Engineer: The target is a bacterial desulfoferrodoxin: MTNKLEVYKCEVCGIVAETLDEGAGEMICCGQPMQLMAERTGDPAEEKHVPFVEPLADGIIVRLGQNAAHPMEPTHFIQWVEVIVPDGRTNRQFLTPGQEPHARFTGVDPDGLIVRAMCNVHGLWRS

The starting binder is this nanobody: QVQLVESGGGLVQAGGSLKVSCAASGRAVSKISVAWFRQAPGKEREFVSGINALGNTLYADSVKGRFTISRDNTKNTVSLQMDSLKPEDTAVYYCAAEEFAFELGEREDYYLYWGQGTQVTVSS

The predicted pose of the binder on its target:
């Protein structure tokens, strides 16, 4: 059983997939079930992974994290940040090593948002 | 969310044996990746051994054949049996864990949860 907007990762090849609709089936890649990336909300050290949302005059900025910057190295970085708005719109910004671990979203009301970020080492995190 | 407490450190003569244990709480050791790291004075912390949720184990070359990692699901502990100890094994031994259990990595940044460490001293 899959649910809308779940994120799955293949342990063999590393493909990451997001489900856009729910279904009774099972996500299979490389001959085996894909790993569900459960949304993590508590970071035991320095809050580097939990997205921190700051309002701006014309939107928001999301930082990874609030008190210390998450690494942005080729082997350990934030792959993307996404905002899910209550009306169903989703906006995603991909990040690459060497960038700052933050993303700015214009035209977004900070109220009621779900914000997620994906770390290539530690999986999916939610505000 | 995971708390780790090491025990069993101490002073031992070269050639001797010692067992260090890591007691976990907050999550079952059968569902997480657990690793031992060590740090000698003036050196960087280095990987020693690890065990993942599936029971797969990994050892640093410097301890392979001498150290054995094991898991006790009933006591919720992961232990490191250290045999044929050498003075260069002297270090603070740290237990580390990660809830994202399908990988077992040697990298320090793989593990988000850390214990306080237990001192192991090997005298000549």
């Amino acid at each position: 059983m899959t649910n809308k907007l779940e994120v799955y990762k293949c342990e063999v090849c590393g493909i990451v997939a997001e489900t856009l609709d729910e279904g009774a089936g099972e996500m299979i890649c490389c001959g085996q079930p894909m790993q569900l990336m459960a949304e993590r909300t508590g970071d035991p050290a320095e809050e580097k992974h939990v997205p921190f949302v700051e309002p701006l005059a014309d939107g928001i900025i999301v930082r990874l994290g609030q008190n210390a910057a998450h690494p942005m190295e080729p082997t350990h970085f934030i792959q993307w940040v996404e905002v899910i708005v209550p009306d169903g719109r989703t906006n995603r910004q991909f990040l690459t090593p060497g960038q700052e671990p933050h993303a700015r979203f214009t035209g977004v009301d900070p109220d009621g948002l779900i914000v997620r970020a994906m770390c290539n080492v530690h999986g999916l995190w939610r505000s | 969310q995971v708390q780790l407490v090491e025990s069993g450190g101490g002073l031992v003569q070269a050639g001797g044996s010692l067992k260090v244990s890591c007691a976990a709480s907050g999550r079952a050791v059968s569902k997480i990746s657990v690793a031992w790291f060590r740090q000698a004075p003036g050196k960087e912390r280095e990987f020693v051994s690890g065990i993942n949720a599936l029971g797969n184990t990994l050892y640093a070359d410097s301890v392979k054949g001498r150290f054995t990692i094991s898991r006790d699901n009933t006591k919720n502990t992961v232990s490191l049996q250290m045999d044929s100890l050498k003075p260069e094994d002297t270090a603070v031994y740290y237990c580390a864990a990660e809830e994202f259990a399908f990988e077992l990595g040697e990298r320090e940044d793989y593990y988000l949860y850390w214990g306080q460490g237990t001192q192991v001293t090997v005298s000549s």

Where do they meet?

Analyst: The binder uses its CDR3 loop. Numbering each chain sequentially, its Glu98 forms a salt bridge with target Arg40, while Phe100 and Phe102 cover target Met37, Glu11 and Gln35. Binder Asp109, Tyr110 and Leu112 gather around target His122. All structures and changes in binding here are predicted, not measured.

Engineer: The first round changes binder arginine 107 to asparagine. Does that give the target a stronger partner?

Analyst: Arg107 only brushes target Thr75, His76 and Val121. The prediction is a weaker partner, so the start remains our reference. The variant has no reliable pose, and those light contacts don't explain the loss.

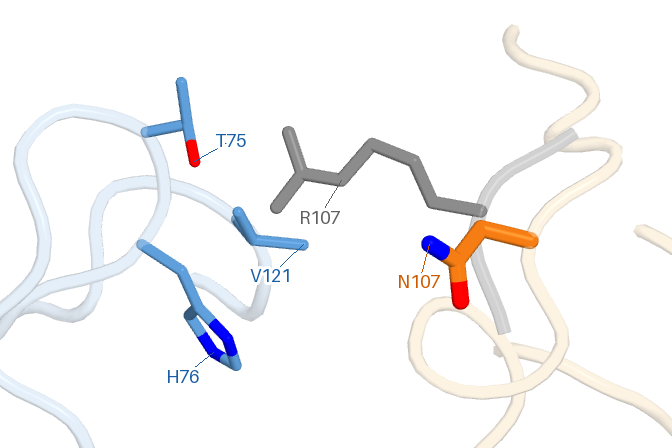
Arginine 107 to asparagine, with the old side chain gray, the new one orange, and target Thr75, His76 and Val121 blue. Only one of the repeated predictions is pictured each time, with dashes for its possible hydrogen bonds; only those that persist from model to model count as bonds in the text.

Engineer: Do alanine 53 to arginine, alanine 101 to leucine and phenylalanine 102 to serine together undermine the reference?

Analyst: Neither alanine makes a lasting contact, while Phe102 rests against target Glu11 and Gln35. The edits build on it, with a large predicted gain, and this becomes the reference. Arg53, in CDR2, now lies against both those target residues and forms a salt bridge with Glu11. Leu101 and Ser102 touch the target only lightly. Binder Arg107 gains a salt bridge to target Glu73, and binder Glu99 and Tyr110 gain hydrogen bonds. Charge pairing plausibly helps, but no single edit can take the credit.

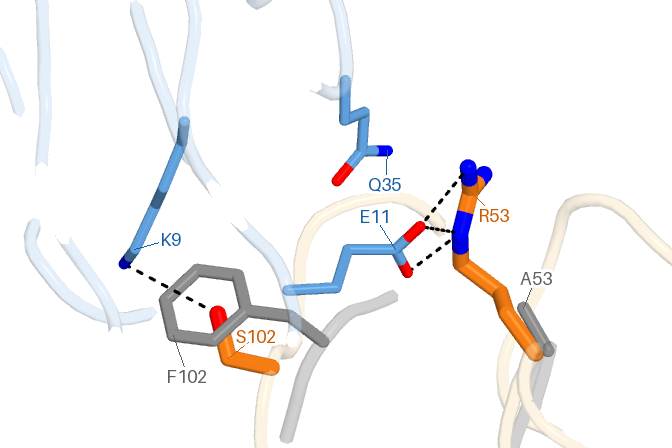
Phenylalanine 102 to serine and alanine 53 to arginine near target Lys9, Glu11 and Gln35, with the old binder overlaid on the new pose.

Engineer: What happens to binding with serine 102 to glutamine?

Analyst: Ser102 just grazes target Lys9 and Glu11. Predicted binding increases, and the edit joins the reference. Gln102 settles against both and hydrogen-bonds to the target's Lys9 backbone and Gln35, probably because its longer polar side chain reaches further. Binder Leu101 also gains a backbone-to-backbone hydrogen bond with target Val121, though binder Phe100 loses contact with target Gln35.

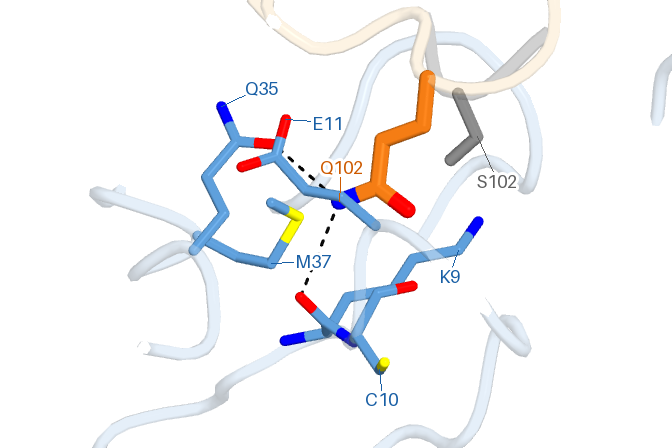
Serine 102 to glutamine near target Lys9, Glu11 and Gln35.

Engineer: Where does tyrosine 111 to threonine stand against the reference?

Analyst: Tyr111 has only a glancing contact with target His122. The variant is predicted far behind, with no dependable pose. Contacts don't account for that, though the ring may support the loop's shape.

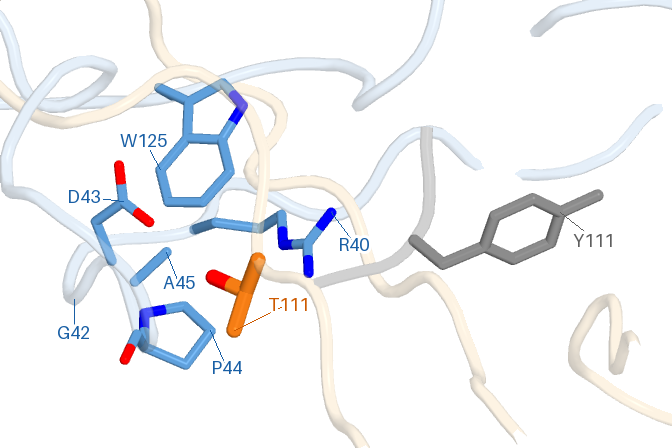
Tyrosine 111 to threonine, overlaid on the reference pose, with target Arg40, Pro44 and Trp125.

Engineer: Do aspartate 109 to glutamine, tyrosine 110 to histidine and leucine 112 to valine make a stronger partner?

Analyst: Asp109 hydrogen-bonds to target His76, Tyr110 to the target's Thr75 backbone, and Leu112 nestles against target Pro44, His122 and Trp125. The prediction is a much weaker partner that cannot be placed with confidence. Smaller side chains at 110 and 112 may leave gaps, but the effects can't be separated.

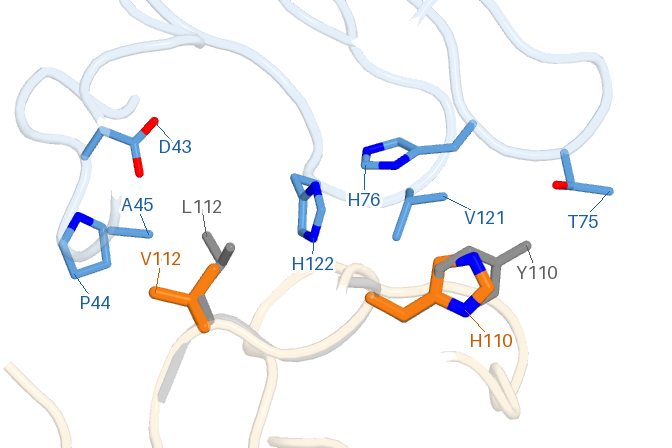
Leucine 112 to valine and tyrosine 110 to histidine, overlaid on the reference pose, with target Pro44, His76 and His122.

Engineer: Do glutamine 102 to arginine, aspartate 109 to asparagine and tyrosine 111 to arginine undermine the reference?

Analyst: Gln102 bonds to target Lys9 and Gln35, Asp109 bonds to target His76, and Tyr111 skims target His122. Yes, they are predicted to undermine it severely, leaving the pose uncertain. Arginine may sit poorly beside the positive target Lys9, although losing binder Tyr111 could be enough by itself.

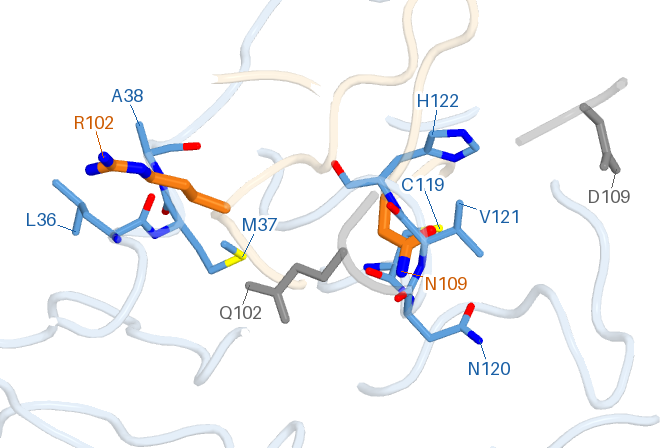
Glutamine 102 to arginine and aspartate 109 to asparagine, overlaid on the reference pose, with target Met37, Val121 and His122.

Engineer: What happens with phenylalanine 100 to isoleucine, tyrosine 110 to serine and tyrosine 113 to valine?

Analyst: Phe100 lies against target Met37, Arg40, His122 and Gly123, Tyr110 against target His76 and Val121, and Tyr113 against target Pro44. Computed binding drops sharply, and no clear pose emerges. Removing three rings together probably costs too much contact surface.

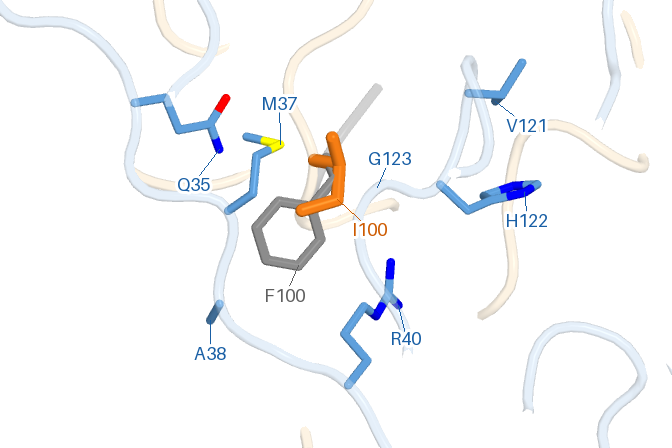
Phenylalanine 100 to isoleucine near target Met37, Arg40 and His122.

Engineer: Where does aspartate 109 to threonine stand?

Analyst: Asp109 touches and hydrogen-bonds to target His76, and has a backbone hydrogen bond to target His122. The variant is predicted about level, so the reference keeps aspartate. Thr109 retains only the backbone bond, which suggests the His76 contact is dispensable.

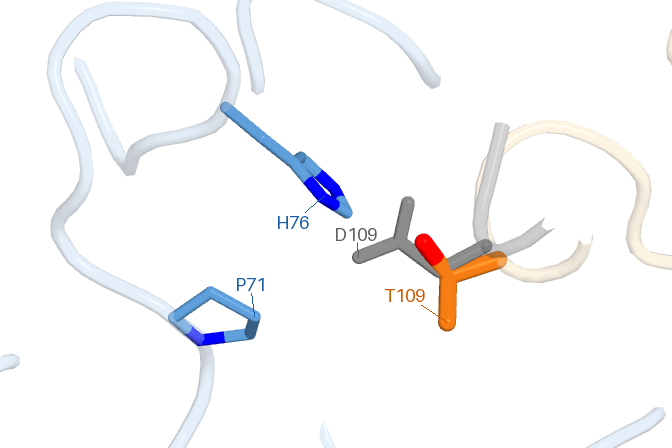
Aspartate 109 to threonine near target Pro71 and His76.

Engineer: Would arginine 53 to leucine, leucine 54 to lysine and glutamate 98 to threonine give a stronger partner?

Analyst: Arg53 pairs with target Glu11, which Leu54 also touches, and Glu98 pairs with target Arg40. A far weaker partner is predicted, without a trustworthy pose. Losing the charges behind both salt bridges is a likely cause, though this round isolates neither.

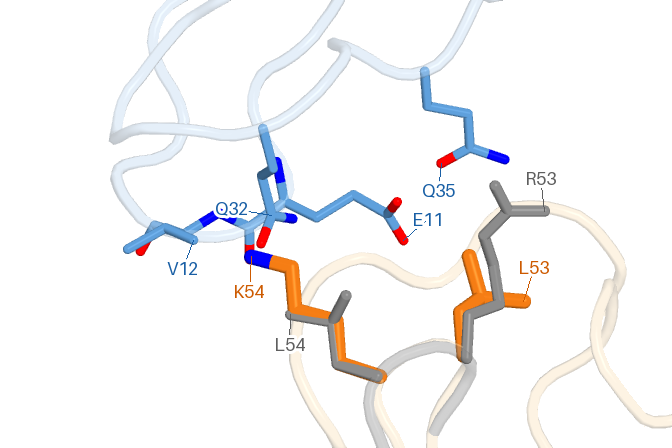
Leucine 54 to lysine and arginine 53 to leucine, overlaid on the reference pose, with target Glu11 and Gln35.

Engineer: Do phenylalanine 100 to isoleucine, aspartate 109 to glutamate and tyrosine 113 to serine undermine the reference?

Analyst: Phe100 sits among target Met37, Arg40 and His122, while Asp109 meets target His76 and Tyr113 meets target Pro44. Yes, modelled binding suffers greatly, and the pose is unresolved. Both variants carrying Ile100 fare badly, hinting that the ring matters, but both include other edits.

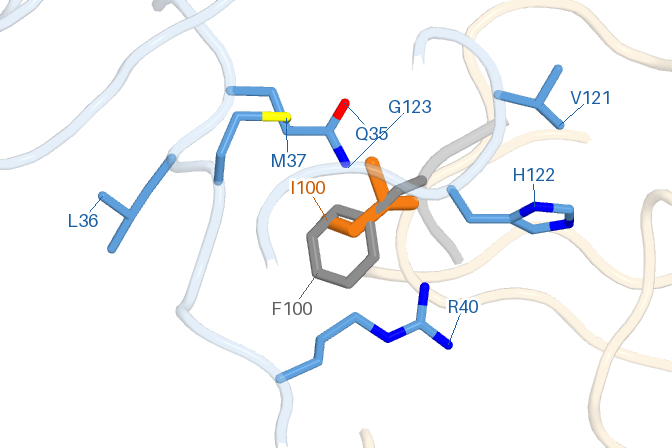
Phenylalanine 100 to isoleucine near target Met37, Arg40 and Gly123.

Engineer: What does tyrosine 113 to lysine do to binding?

Analyst: Tyr113 leans on target Pro44. Predicted binding stays roughly put, and the reference is unchanged. Lys113 finds no stable partner, and binder Leu112 also loses that proline, so this contact appears to contribute little.

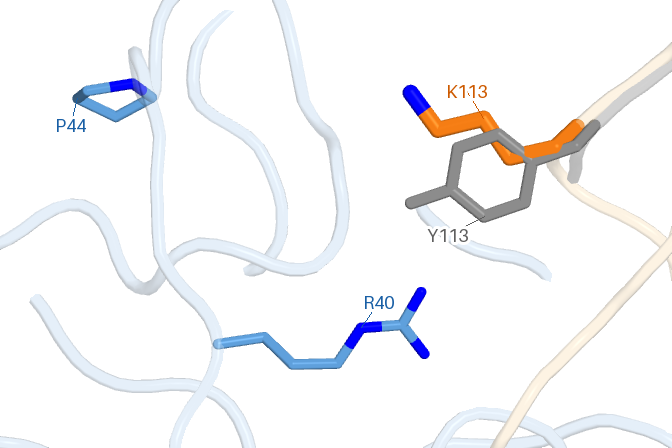
Tyrosine 113 to lysine near target Arg40 and Pro44.

Engineer: Where do arginine 107 to tyrosine, tyrosine 111 to serine and leucine 112 to phenylalanine leave the design?

Analyst: Arg107 pairs with target Glu73 and hydrogen-bonds to target Thr75. Tyr111 brushes target His122, and Leu112 fits against target Pro44, His122 and Trp125. The design is predicted far behind, with no credible pose. A lost salt bridge, lost loop support or crowding at 112 could each contribute.

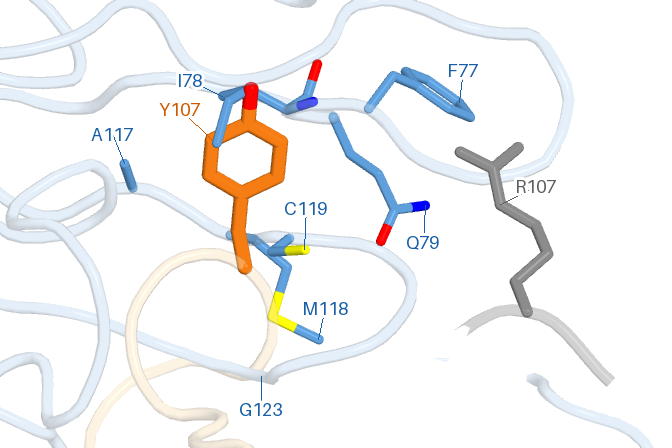
Arginine 107 to tyrosine, overlaid on the reference pose, with target Phe77, Gln79 and Met118.

Engineer: Does tyrosine 110 to arginine make a stronger partner?

Analyst: Tyr110 covers target His76 and Val121, bonds to the target's Thr75 backbone, and has a backbone bond to target His122. No, the prediction is a much weaker one. Arg110 still reaches Thr75, Val121 and His122, but no longer covers His76. Binder Leu101 and Gln102 lose their hydrogen bonds to target Val121, Lys9 and Gln35. New contacts, including bonds to target Cys10 and Arg40, apparently don't compensate. The ring may help seat the whole loop.

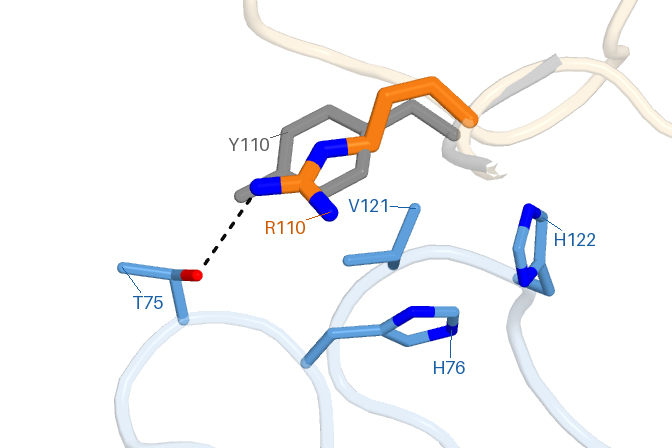
Tyrosine 110 to arginine near target Thr75, His76, Val121 and His122.

Engineer: Does leucine 54 to isoleucine undermine the reference?

Analyst: Leu54 rests on target Glu11. No, the variant roughly keeps pace in the predictions, and the reference retains leucine. Ile54 makes the same contact, probably because it is similar in size and equally nonpolar.

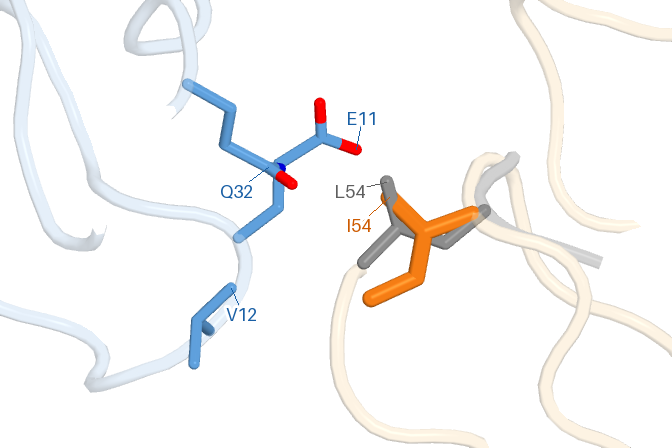
Leucine 54 to isoleucine near target Glu11, Val12 and Gln32.

Engineer: What happens with glutamate 98 to leucine?

Analyst: Glu98 forms the salt bridge with target Arg40 and lies against target His122. Predicted binding decreases steeply, with no reliable placement. Leucine cannot pair with arginine's charge, so this lone edit suggests the bridge is important.

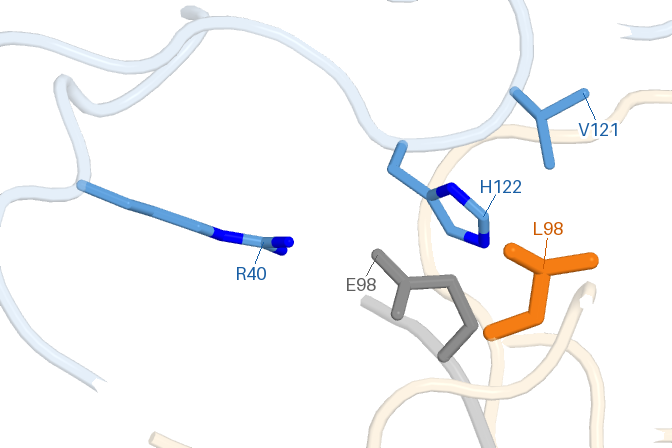
Glutamate 98 to leucine near target Arg40, Val121 and His122.

Engineer: Which design comes out best overall?

Analyst: The one carrying Arg53, Leu101 and Gln102, which has a confidently modelled interface and is predicted to bind far better than the start: QVQLVESGGGLVQAGGSLKVSCAASGRAVSKISVAWFRQAPGKEREFVSGINRLGNTLYADSVKGRFTISRDNTKNTVSLQMDSLKPEDTAVYYCAAEEFLQELGEREDYYLYWGQGTQVTVSS

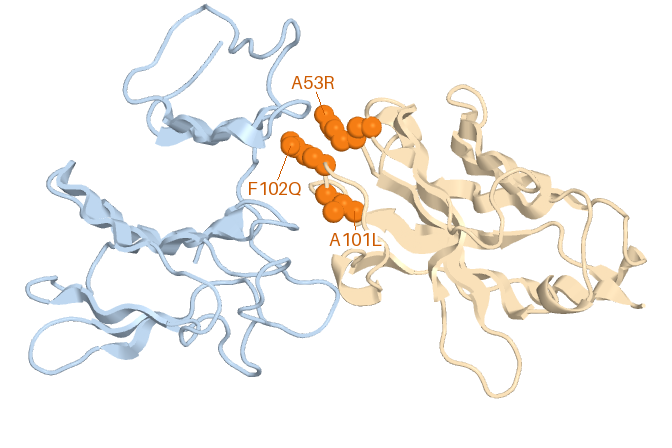
The final complex, with the target pale blue, the binder pale orange and side chains that differ from the start as orange spheres.

Engineer: What does this target want from a binder?

Analyst: The predictions favor complementary charges: binder Glu98 facing target Arg40, Arg107 facing target Glu73 and, though never isolated, Arg53 facing target Glu11. They favor glutamine over serine at 102 for reaching target Lys9 and Gln35, and tyrosines at 110 and 111, even though Tyr111 hardly meets the target. Binder Phe100 and Leu112 supply nonpolar contact around target His122 and look worth keeping, on the evidence of combined edits only.

Binder positions 54, 109 and 113 tolerate isoleucine, threonine and lysine respectively, without predicted gain. The edits to avoid are those that remove the paired charges or the aromatic rings at 110 and 111, and probably at 100.